# Pairing a small binder with an exposed strand of a GNAT acetyltransferase

The target is an acetyltransferase (GNAT) family protein from Actinomycetes, one of a family of enzymes that move an acetyl group from acetyl-CoA to a substrate. The binder is a 76-residue minibinder. Structures and binding effects in this document are inferred by computation; none has been observed in an experiment.

Target sequence: MAERLRGHSLFWATARLETELVGFVNVLGDGGLHAILMDTCVSPRRQGLGTGTRLVDTAAQEARRRGCRWLHVDYDPPLAAFYENGCGMSPTSAALLDLGSASKAARVSHPSHGLPGTQ

Starting binder sequence: MAELFDFGKIVLKILSDGKLYIVIEGKKISDEGEESYKFIFPADGLNSEDKEILEEYEKLIEEAVDFIEENSKYII

Folding the sequences together gives this model.
Amino acid sequence: MAERLRGHSLFWATARLETELVGFVNVLGDGGLHAILMDTCVSPRRQGLGTGTRLVDTAAQEARRRGCRWLHVDYDPPLAAFYENGCGMSPTSAALLDLGSASKAARVSHPSHGLPGTQ
Amino acid sequence: MAELFDFGKIVLKILSDGKLYIVIEGKKISDEGEESYKFIFPADGLNSEDKEILEEYEKLIEEAVDFIEENSKYII
């Protein structure tokens, strides 16, 4: 993680109450018009208090200041209310390709010695 | 209670003298205002003051990593 923040982030941000770290976000970008929101994390003690929304909004403003036009995020369905309703993001068509999956190997038909249903 | 937001970035840059530098820059934002910070160090020769600043910045990174690991099930 630390090497990612040192070498690969456009910027990262923390949220604090006094000295306590209560939120974090990582923002990726290549200096172009697109930024990617990653690793957004809010302390469970701050859930439901708007810390996450303010953190994302503040990161979006900084990305805009750095010349970005678009802030992207990929999120699981249970987080749709947070990102779409809370942060005002518009859903779009996006796709993932799993580069670490063994699914092609797992989909290969079993040897014919005793396994029904192959092919 | 108002939250403090702190943006951070570390980069390696070749400056106009052709030499490699470590650059730390960021911004702190609160309801009291904004404060930008920037530190520039030669990559091949850090004095004790420069090392102290880098150590403070490394503590921030380590704290963030620890926070993410401790709250990994709350990543959103």

The site poses a mixed chemical problem. The target offers a strand, Leu10 to Leu17, whose backbone can pair with a strand of the binder. Around it lie greasy surfaces (Phe11, Trp12, Leu55, Phe24) and a scatter of positive charge (Arg6, Arg16, Arg46, Arg54, Arg65, Arg66). In the starting model, the binder's first strand lies along the target strand: its residues 4, 6 and 8 share backbone hydrogen bonds with target Arg16, Thr14 and Trp12, while its Phe5 and Phe7 pack against the target. The binder's long helix adds Phe67, which sits among target residues Leu21 to Phe24 and Cys41 to Ser43. Each design below changes the parent sequence, meaning the best one so far.

## Design 1: positions 6 and 8

Variant aspartate 6 to alanine, glycine 8 to aspartate: predicted affinity gain, of plain size. This design becomes the parent sequence. Both positions lie on the binder's first strand, and both keep their backbone hydrogen bonds, residue 6 with target Thr14 and residue 8 with target Trp12. Asp8 now also packs on Trp12, which glycine, having no side chain, could not do; that may help. Elsewhere, the binder's Glu25 gains a salt bridge with target Arg66, and its Phe7 loses contact with Thr58. The two mutations are not separated here.

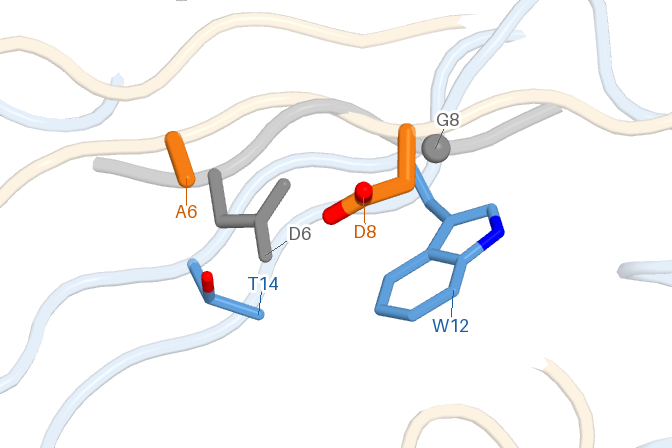
Aspartate 6 to alanine and glycine 8 to aspartate, with the old side chains gray, the new ones orange, and target residues Trp12 and Thr14 blue. Each close-up shows one of several predicted models, with close polar atoms joined by dashes; the description keeps to bonds found in a majority of the models.

## Design 2: positions 67 and 76

Grafting phenylalanine 67 to lysine and isoleucine 76 to leucine onto the parent sequence is predicted to loosen its grip on the target severely. The parent stays. In it, helix residue Phe67 packs against target Leu21, Val22, Gly23, Phe24, Cys41, Val42 and Ser43. Ile76, near the binder's tail, pairs its backbone with Thr40 and packs on Thr40, Leu79 and Phe82. The new model settles on no trustworthy placement, so its contacts cannot be read. A likely factor is lysine's charge, poorly suited to the largely nonpolar surroundings of Phe67, but the change at 76 may contribute.

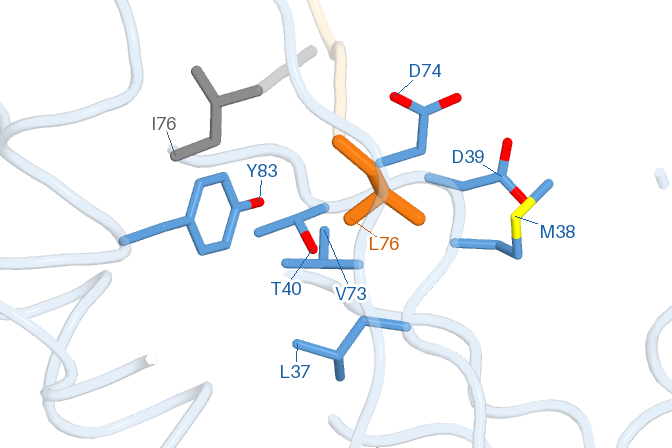
Isoleucine 76 to leucine, with the variant laid onto the earlier design's pose, near target residues Thr40 and Tyr83.

## Design 3: positions 5 and 58

Phenylalanine 5 to arginine with glutamate 58 to lysine leaves what is predicted to be a far weaker binder, and the parent is retained. Strand residue Phe5 had packed on target Ala15, Arg54, Leu55 and Thr58. Arg5 loses that packing and instead shares a backbone hydrogen bond with Thr14. On the helix, Glu58 had a salt bridge with target Arg6; Lys58 finds no steady partner. The binder's Glu3 also loses its salt bridge with Arg46. One inference is that arginine brings positive charge towards Arg54, where a nonpolar ring had been.

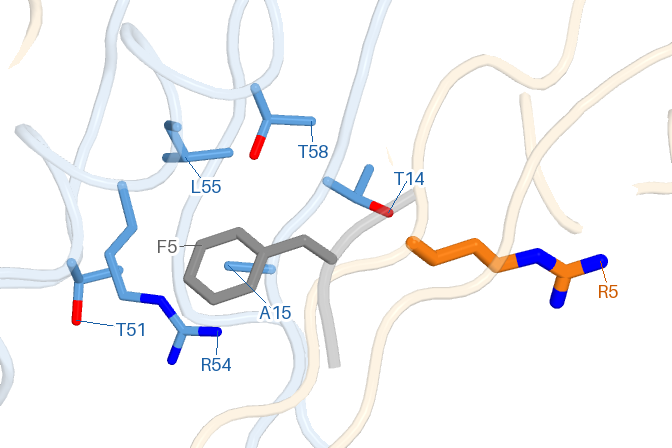
Phenylalanine 5 to arginine, beside target residues Ala15, Arg54, Leu55 and Thr58.

## Design 4: positions 8 and 58

Evaluated: aspartate 8 to serine, glutamate 58 to lysine. This binder is predicted to bind about as strongly as the parent sequence, which is kept. On paper it gives up a good deal. Asp8 had a backbone pairing with target Trp12 and packed on its side chain, whereas Ser8 only grazes Phe11. Lys58 again has no steady contact, so the salt bridge with Arg6 is gone. The contacts do not explain why the prediction holds level. One change could be offsetting the other.

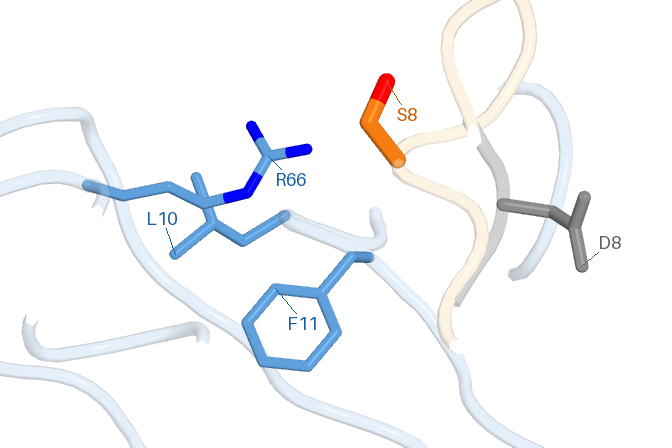
Aspartate 8 to serine, with the old binder laid onto the new pose, near target residues Leu10, Phe11 and Arg66.

## Design 5: positions 4 and 9

Variant leucine 4 to glutamate, lysine 9 to glutamate: large predicted affinity loss. The parent sequence is unchanged. Both residues belong to the binder's first strand. Leu4 pairs its backbone with target Arg16, and Lys9 packs on Leu10 and Phe11. With two glutamates the model no longer gives a reliable placement, so there are no new contacts to compare. The mutations exchange a greasy side chain for a charged one and reverse a second charge. Either could disturb the strand, and this design cannot say which does.

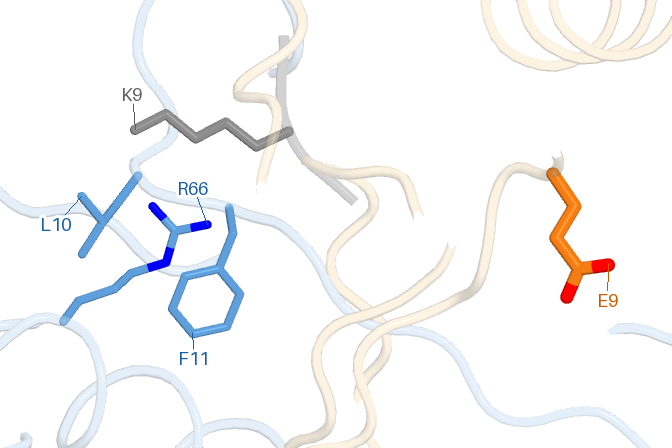
Lysine 9 to glutamate, with the variant laid onto the earlier design's pose, near target residues Leu10, Phe11 and Arg66.

## Design 6: positions 8 and 72

Grafting aspartate 8 to tyrosine and serine 72 to valine onto the parent sequence is predicted to improve its grip on the target by a large margin. This design becomes the new parent. Tyr8 keeps the backbone pairing with target Trp12 and still packs on it. The likely advantage is that an aromatic ring suits the broad indole of Trp12 better than a small charged group does. The binder's Phe7 also regains contact with Thr58, and Lys27 forms a salt bridge with Glu62. Residue 72, in a loop, touches nothing steadily before or after, which points towards Tyr8 without proving it.

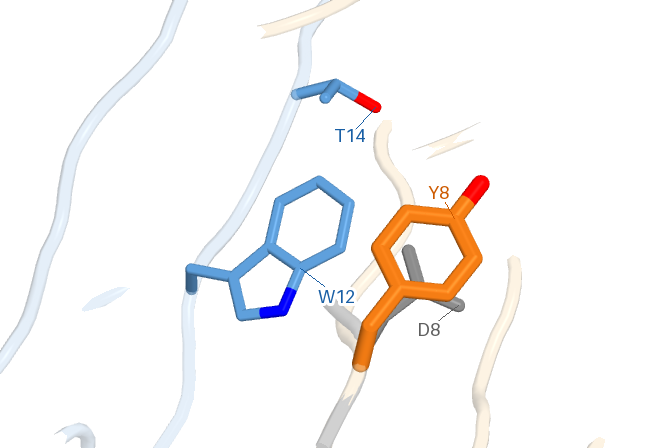
Aspartate 8 to tyrosine, beside target residues Trp12 and Thr14.

## Design 7: positions 7 and 9

Phenylalanine 7 to leucine with lysine 9 to tyrosine leaves, by prediction, an equally good binder. It does not replace the parent. Strand residue Phe7 packs on target Phe11, Ala13, Thr58 and Glu62; Leu7 keeps all but Ala13. Lys9 loses its side-chain hydrogen bonds to the backbone of Ser9 and Leu10, while Tyr9 still packs on Leu10 and adds Arg66. A reasonable inference is that leucine remains nonpolar enough for this surface.

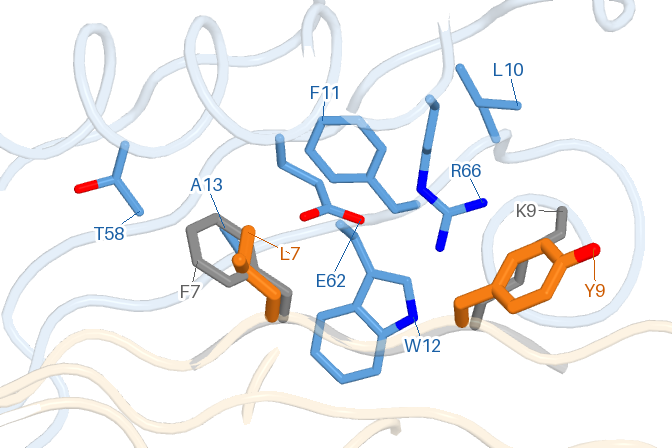
Phenylalanine 7 to leucine and lysine 9 to tyrosine, among target residues Leu10, Phe11, Thr58, Glu62 and Arg66.

## Design 8: positions 57 and 67

Evaluated: tyrosine 57 to leucine, phenylalanine 67 to tyrosine. This binder is predicted to bind more weakly than the parent sequence, which stays in place. Both positions are on the helix. Tyr57 had packed on target Trp12 and hydrogen-bonded to it; Leu57 scarcely reaches it. Tyr67 keeps most of the packing of Phe67 but loses Val42, while gaining hydrogen bonds to Ser43 and to the backbone of Val22, Gly23 and Ser43. The clearest deficit is therefore at 57, where leucine has neither the ring nor the hydroxyl, though the blame remains shared.

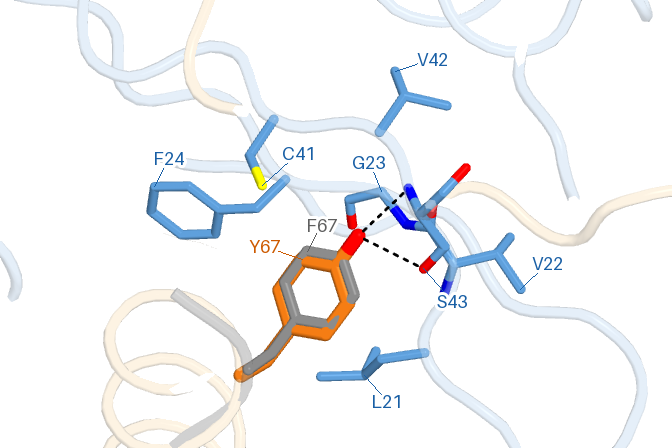
Phenylalanine 67 to tyrosine, among target residues Leu21 to Phe24 and Cys41 to Ser43.

## Design 9: positions 8 and 74

Variant tyrosine 8 to tryptophan, tyrosine 74 to phenylalanine: predicted affinity parity. The parent sequence carries on. Trp8 keeps both the backbone pairing with target Trp12 and the packing on it. In the loop after the helix, Phe74 rests on target Pro44 just as Tyr74 did. Each mutation swaps one aromatic side chain for another, which probably explains why so little changes.

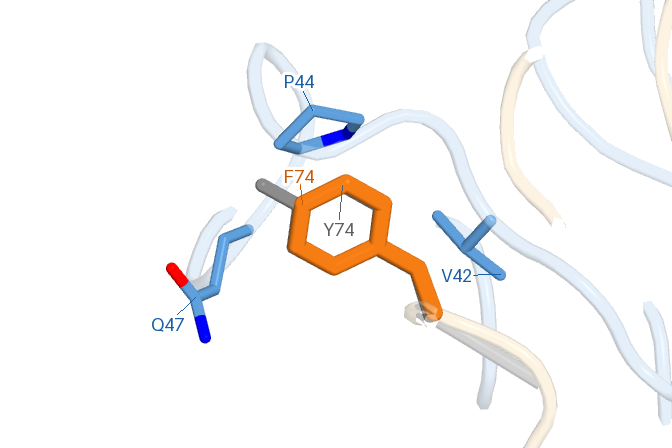
Tyrosine 74 to phenylalanine, beside target residues Val42, Pro44 and Gln47.

## Design 10: positions 8 and 67

Grafting tyrosine 8 to phenylalanine and phenylalanine 67 to asparagine onto the parent sequence is predicted to loosen its grip on the target greatly, so the parent is kept. Phe8 retains the contacts of Tyr8 with target Trp12. Asn67, by contrast, only brushes Cys41, where Phe67 had packed against seven residues. The whole binder shifts in the model: its Glu3 loses the salt bridge with Arg54, and Phe5 and Phe7 both lose Thr58. Asparagine is probably too small and too polar to replace the phenyl ring, although Phe8 is not tested alone.

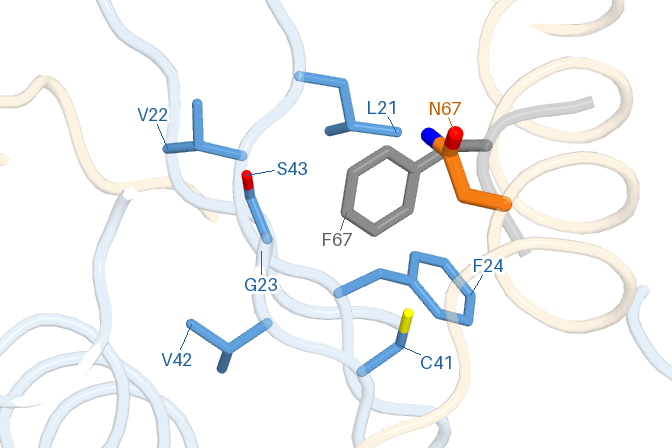
Phenylalanine 67 to asparagine, among target residues Leu21 to Phe24 and Cys41 to Ser43.

## Design 11: positions 5 and 63

Phenylalanine 5 to tryptophan with glutamate 63 to aspartate leaves a much weaker binder, according to the prediction. The parent remains. Trp5 still packs on target Ala15, Arg54 and Leu55 but loses Thr58. On the helix, Glu63 had a salt bridge with Arg16 and packed on Leu21; Asp63 barely meets either. Aspartate carries the same charge on a shorter side chain, which may be why it falls short. The binder's Glu3 also loses its contacts with Thr51. The two mutations cannot be weighed separately.

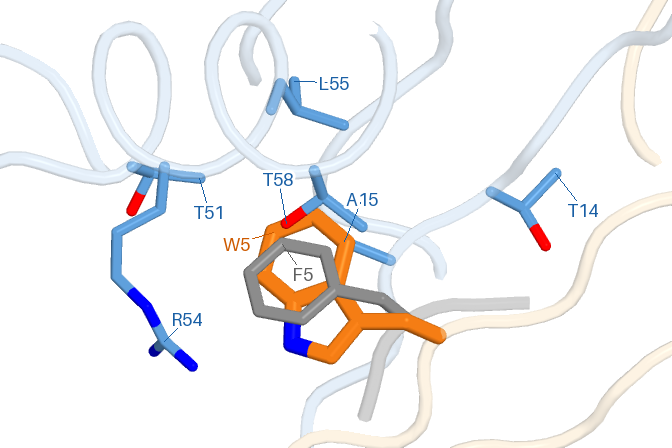
Phenylalanine 5 to tryptophan, beside target residues Ala15, Arg54, Leu55 and Thr58.

## Design 12: positions 9 and 68

Evaluated: lysine 9 to isoleucine, isoleucine 68 to alanine. This binder is predicted to bind far more weakly than the parent sequence, which is not replaced. Ile9 loses the side-chain hydrogen bonds to the backbone of target Ser9 and Leu10 and packs on Phe11 and Arg66 instead. Tyr9 lost the same bonds in design 7 without a predicted cost, so they are a doubtful explanation. On the helix, Ala68 still touches Met1 and Phe24, as Ile68 did, but offers them less nonpolar surface, which may matter more.

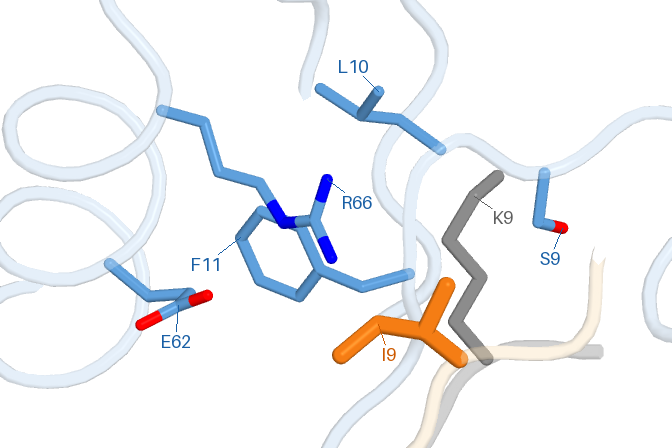
Lysine 9 to isoleucine, among target residues Ser9, Leu10, Phe11 and Arg66.

## Design 13: positions 7 and 74

Variant phenylalanine 7 to valine, tyrosine 74 to asparagine: predicted affinity parity, and the parent sequence stands. Val7 still packs on target Phe11 and Glu62 but gives up Ala13 and Thr58. Asn74 keeps its place against Pro44. Small gains appear nearby, with the binder's Tyr8 reaching Thr14 and its Asn71 reaching Cys41. As with leucine, a nonpolar side chain at 7 seems to be enough, even a small one.

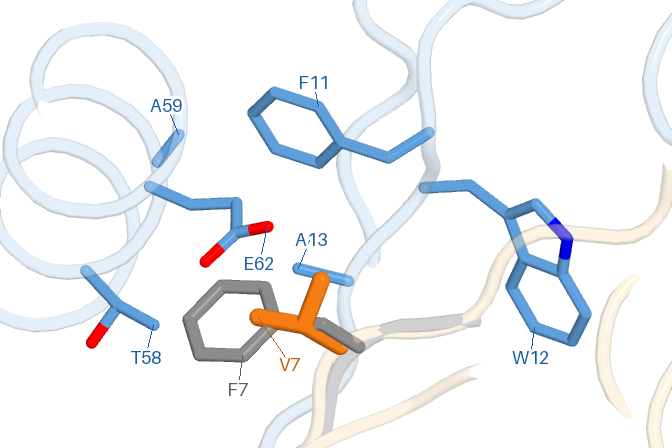
Phenylalanine 7 to valine, among target residues Phe11, Ala13, Thr58 and Glu62.

## Design 14: positions 25 and 68

Grafting glutamate 25 to serine and isoleucine 68 to valine onto the parent sequence is predicted to leave its grip on the target essentially unchanged. The parent is kept. Glu25, on the binder's second strand, had a salt bridge with target Arg66, and Ser25 hardly touches that residue. Val68 packs on Met1 and Phe24 exactly as Ile68 did, perhaps because the two side chains are so alike. The lost salt bridge carries no visible predicted cost here.

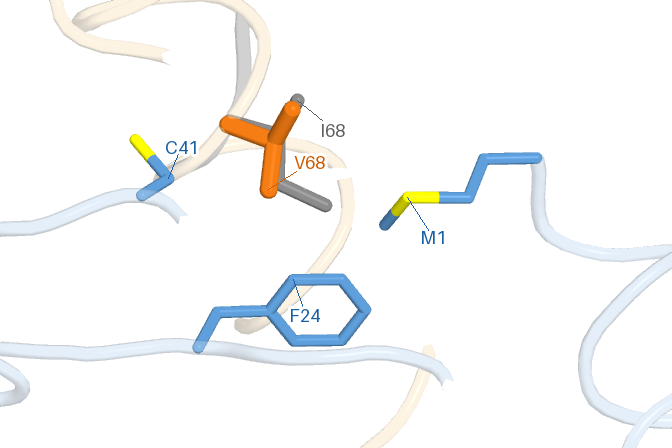
Isoleucine 68 to valine, beside target residues Met1, Phe24 and Cys41.

## Design 15: positions 1 and 5

Methionine 1 to phenylalanine with phenylalanine 5 to tryptophan leaves, by prediction, a far weaker binder. The parent sequence holds. Phe1 keeps target Leu17 but loses Glu18. Trp5 loses all the packing of Phe5 and shares a backbone hydrogen bond with Thr14 instead. The binder's residues 3 and 7 likewise begin pairing with the backbone of Arg16 and Trp12, and Glu3 loses Arg46 and Thr51. Tryptophan's greater bulk may not suit the space that Phe5 fills. It is the mutation this design shares with design 11, though neither tests it alone.

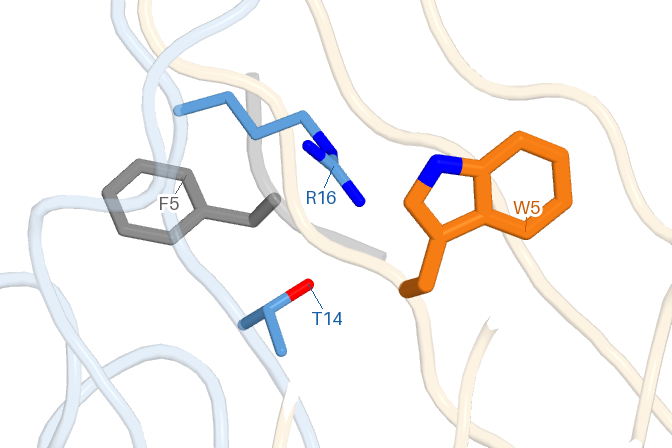
Phenylalanine 5 to tryptophan, with the old binder laid onto the new pose, near target residues Thr14 and Arg16.

## Design 16: positions 4 and 58

Evaluated: leucine 4 to isoleucine, glutamate 58 to leucine. This binder is predicted to bind about as strongly as the parent sequence, which is carried forward unaltered. Ile4 keeps the backbone pairing with target Arg16. Leu58 still packs on Arg6 but cannot form the salt bridge that Glu58 had, and the binder's Ile61 now packs on Arg6 too. Leucine and isoleucine are both nonpolar and similar in size, which plausibly makes the exchange at 4 a mild one.

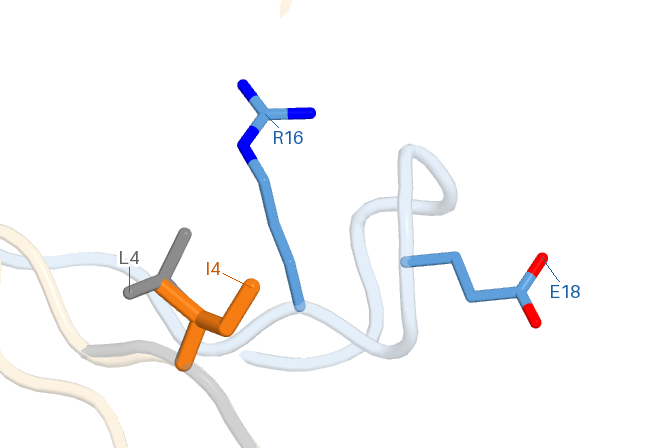
Leucine 4 to isoleucine, beside target residues Arg16 and Glu18.

## Design 17: positions 3 and 10

Variant glutamate 3 to glutamine, isoleucine 10 to arginine: large predicted affinity loss. The parent sequence is retained. Glu3 had salt bridges with target Arg46 and Arg54, as well as a hydrogen bond to Thr51. Gln3 only skims Arg16. At the other end of the strand, Ile10 had packed on Arg6, which Arg10 barely meets. Charge offers a simple inference for both: glutamine has none with which to hold two arginines, and Arg10 faces a like charge. Their shares in the loss are unknown.

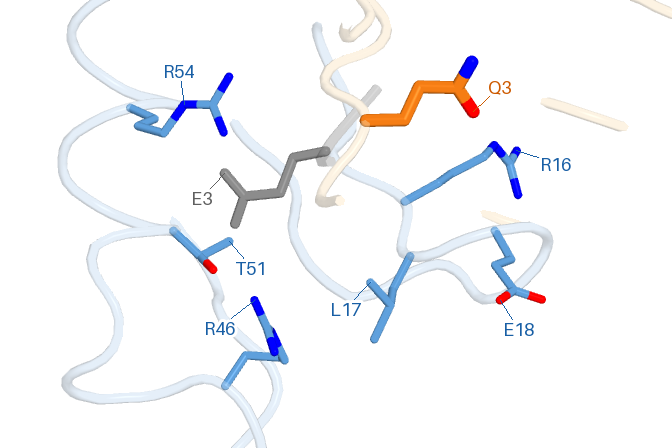
Glutamate 3 to glutamine, among target residues Arg16, Arg46, Thr51 and Arg54.

## Design 18: positions 7 and 60

Grafting phenylalanine 7 to arginine and leucine 60 to phenylalanine onto the parent sequence is predicted to loosen its grip on the target badly. The parent stays. Arg7 leaves target Phe11, Ala13, Thr58 and Glu62 and packs on Trp12. On the helix, Phe60 packs on Trp12 and Thr14, where Leu60 had made only slight contact. The binder's Tyr8 loses its backbone pairing with Trp12. The charged arginine is probably a poor substitute on a surface that had accepted nonpolar side chains, but Phe60 may also disturb the fit.

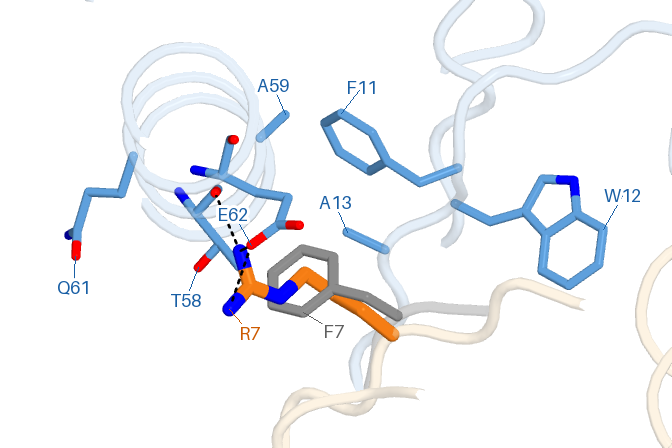
Phenylalanine 7 to arginine, among target residues Phe11, Trp12, Ala13, Thr58 and Glu62.

## Design 19: positions 7 and 8

Phenylalanine 7 to lysine with tyrosine 8 to glycine leaves a far weaker binder, again by prediction, and the parent sequence is unchanged. Lys7 drops all four of Phe7's packing partners, pairing its backbone with target Trp12 and packing there instead. Gly8 keeps a backbone hydrogen bond to Trp12 but has no side chain to lay against it. The binder's Glu3 also loses Arg46 and its hydrogen bond to Thr51. Losing two aromatic side chains at once is a likely cause, with no way to apportion it.

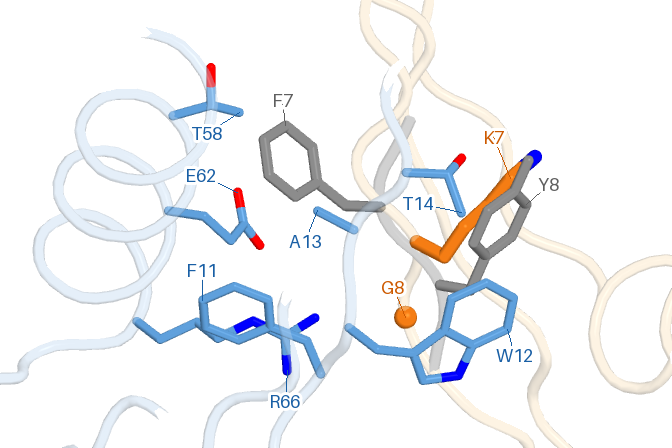
Phenylalanine 7 to lysine and tyrosine 8 to glycine, among target residues Phe11, Trp12, Ala13, Thr58 and Glu62.

## The best design

The best design overall is design 6, which remained the parent sequence through every later comparison. It differs from the starting binder by alanine at 6, tyrosine at 8 and valine at 72, and is predicted to bind far more strongly.

Final binder sequence: MAELFAFYKIVLKILSDGKLYIVIEGKKISDEGEESYKFIFPADGLNSEDKEILEEYEKLIEEAVDFIEENVKYII

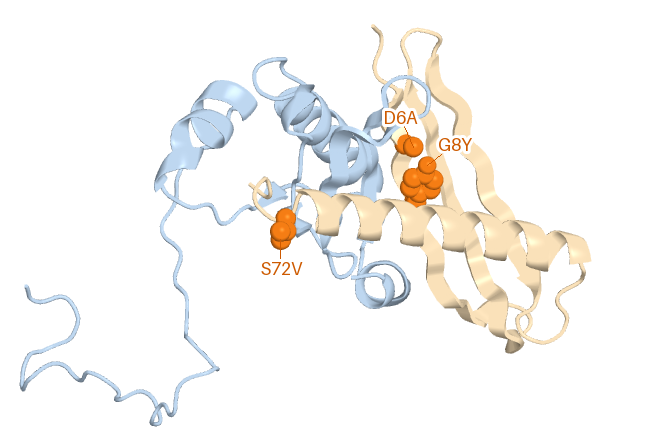
The whole final complex, with the target pale blue, the binder pale orange, and the side chains that differ from the start shown as orange spheres.

## What this target wants from a binder

The predictions favor a strand that pairs with the target's Arg16, Thr14 and Trp12 while presenting nonpolar side chains. At position 8, an aromatic residue looks best: tyrosine comes with the largest gain, and tryptophan holds level. Position 7 accepts phenylalanine, leucine or valine, while both designs with a positive charge there fare badly. Position 5 favors phenylalanine; arginine and tryptophan appear only in much weaker designs, always with a partner mutation. Position 4 tolerates isoleucine, but glutamate is suspect.

On the helix, phenylalanine at 67 is the safest choice. Lysine and asparagine accompany large losses, and tyrosine a smaller one that may belong to position 57, where tyrosine is worth keeping for Trp12. Position 68 accepts valine, while alanine is doubtful.

Charge matters by location. Glutamate at 3, facing Arg46 and Arg54, appears worth protecting, as does glutamate at 63, facing Arg16, though neither was tested alone. The salt bridges from 58 to Arg6 and from 25 to Arg66 seem more dispensable. Position 9 is unsettled: tyrosine holds level, while glutamate and isoleucine appear in poor designs. Position 74 tolerates change. Above all, the predictions advise against placing positive charge where the strand or helix meets greasy surface, or near the target's own arginines.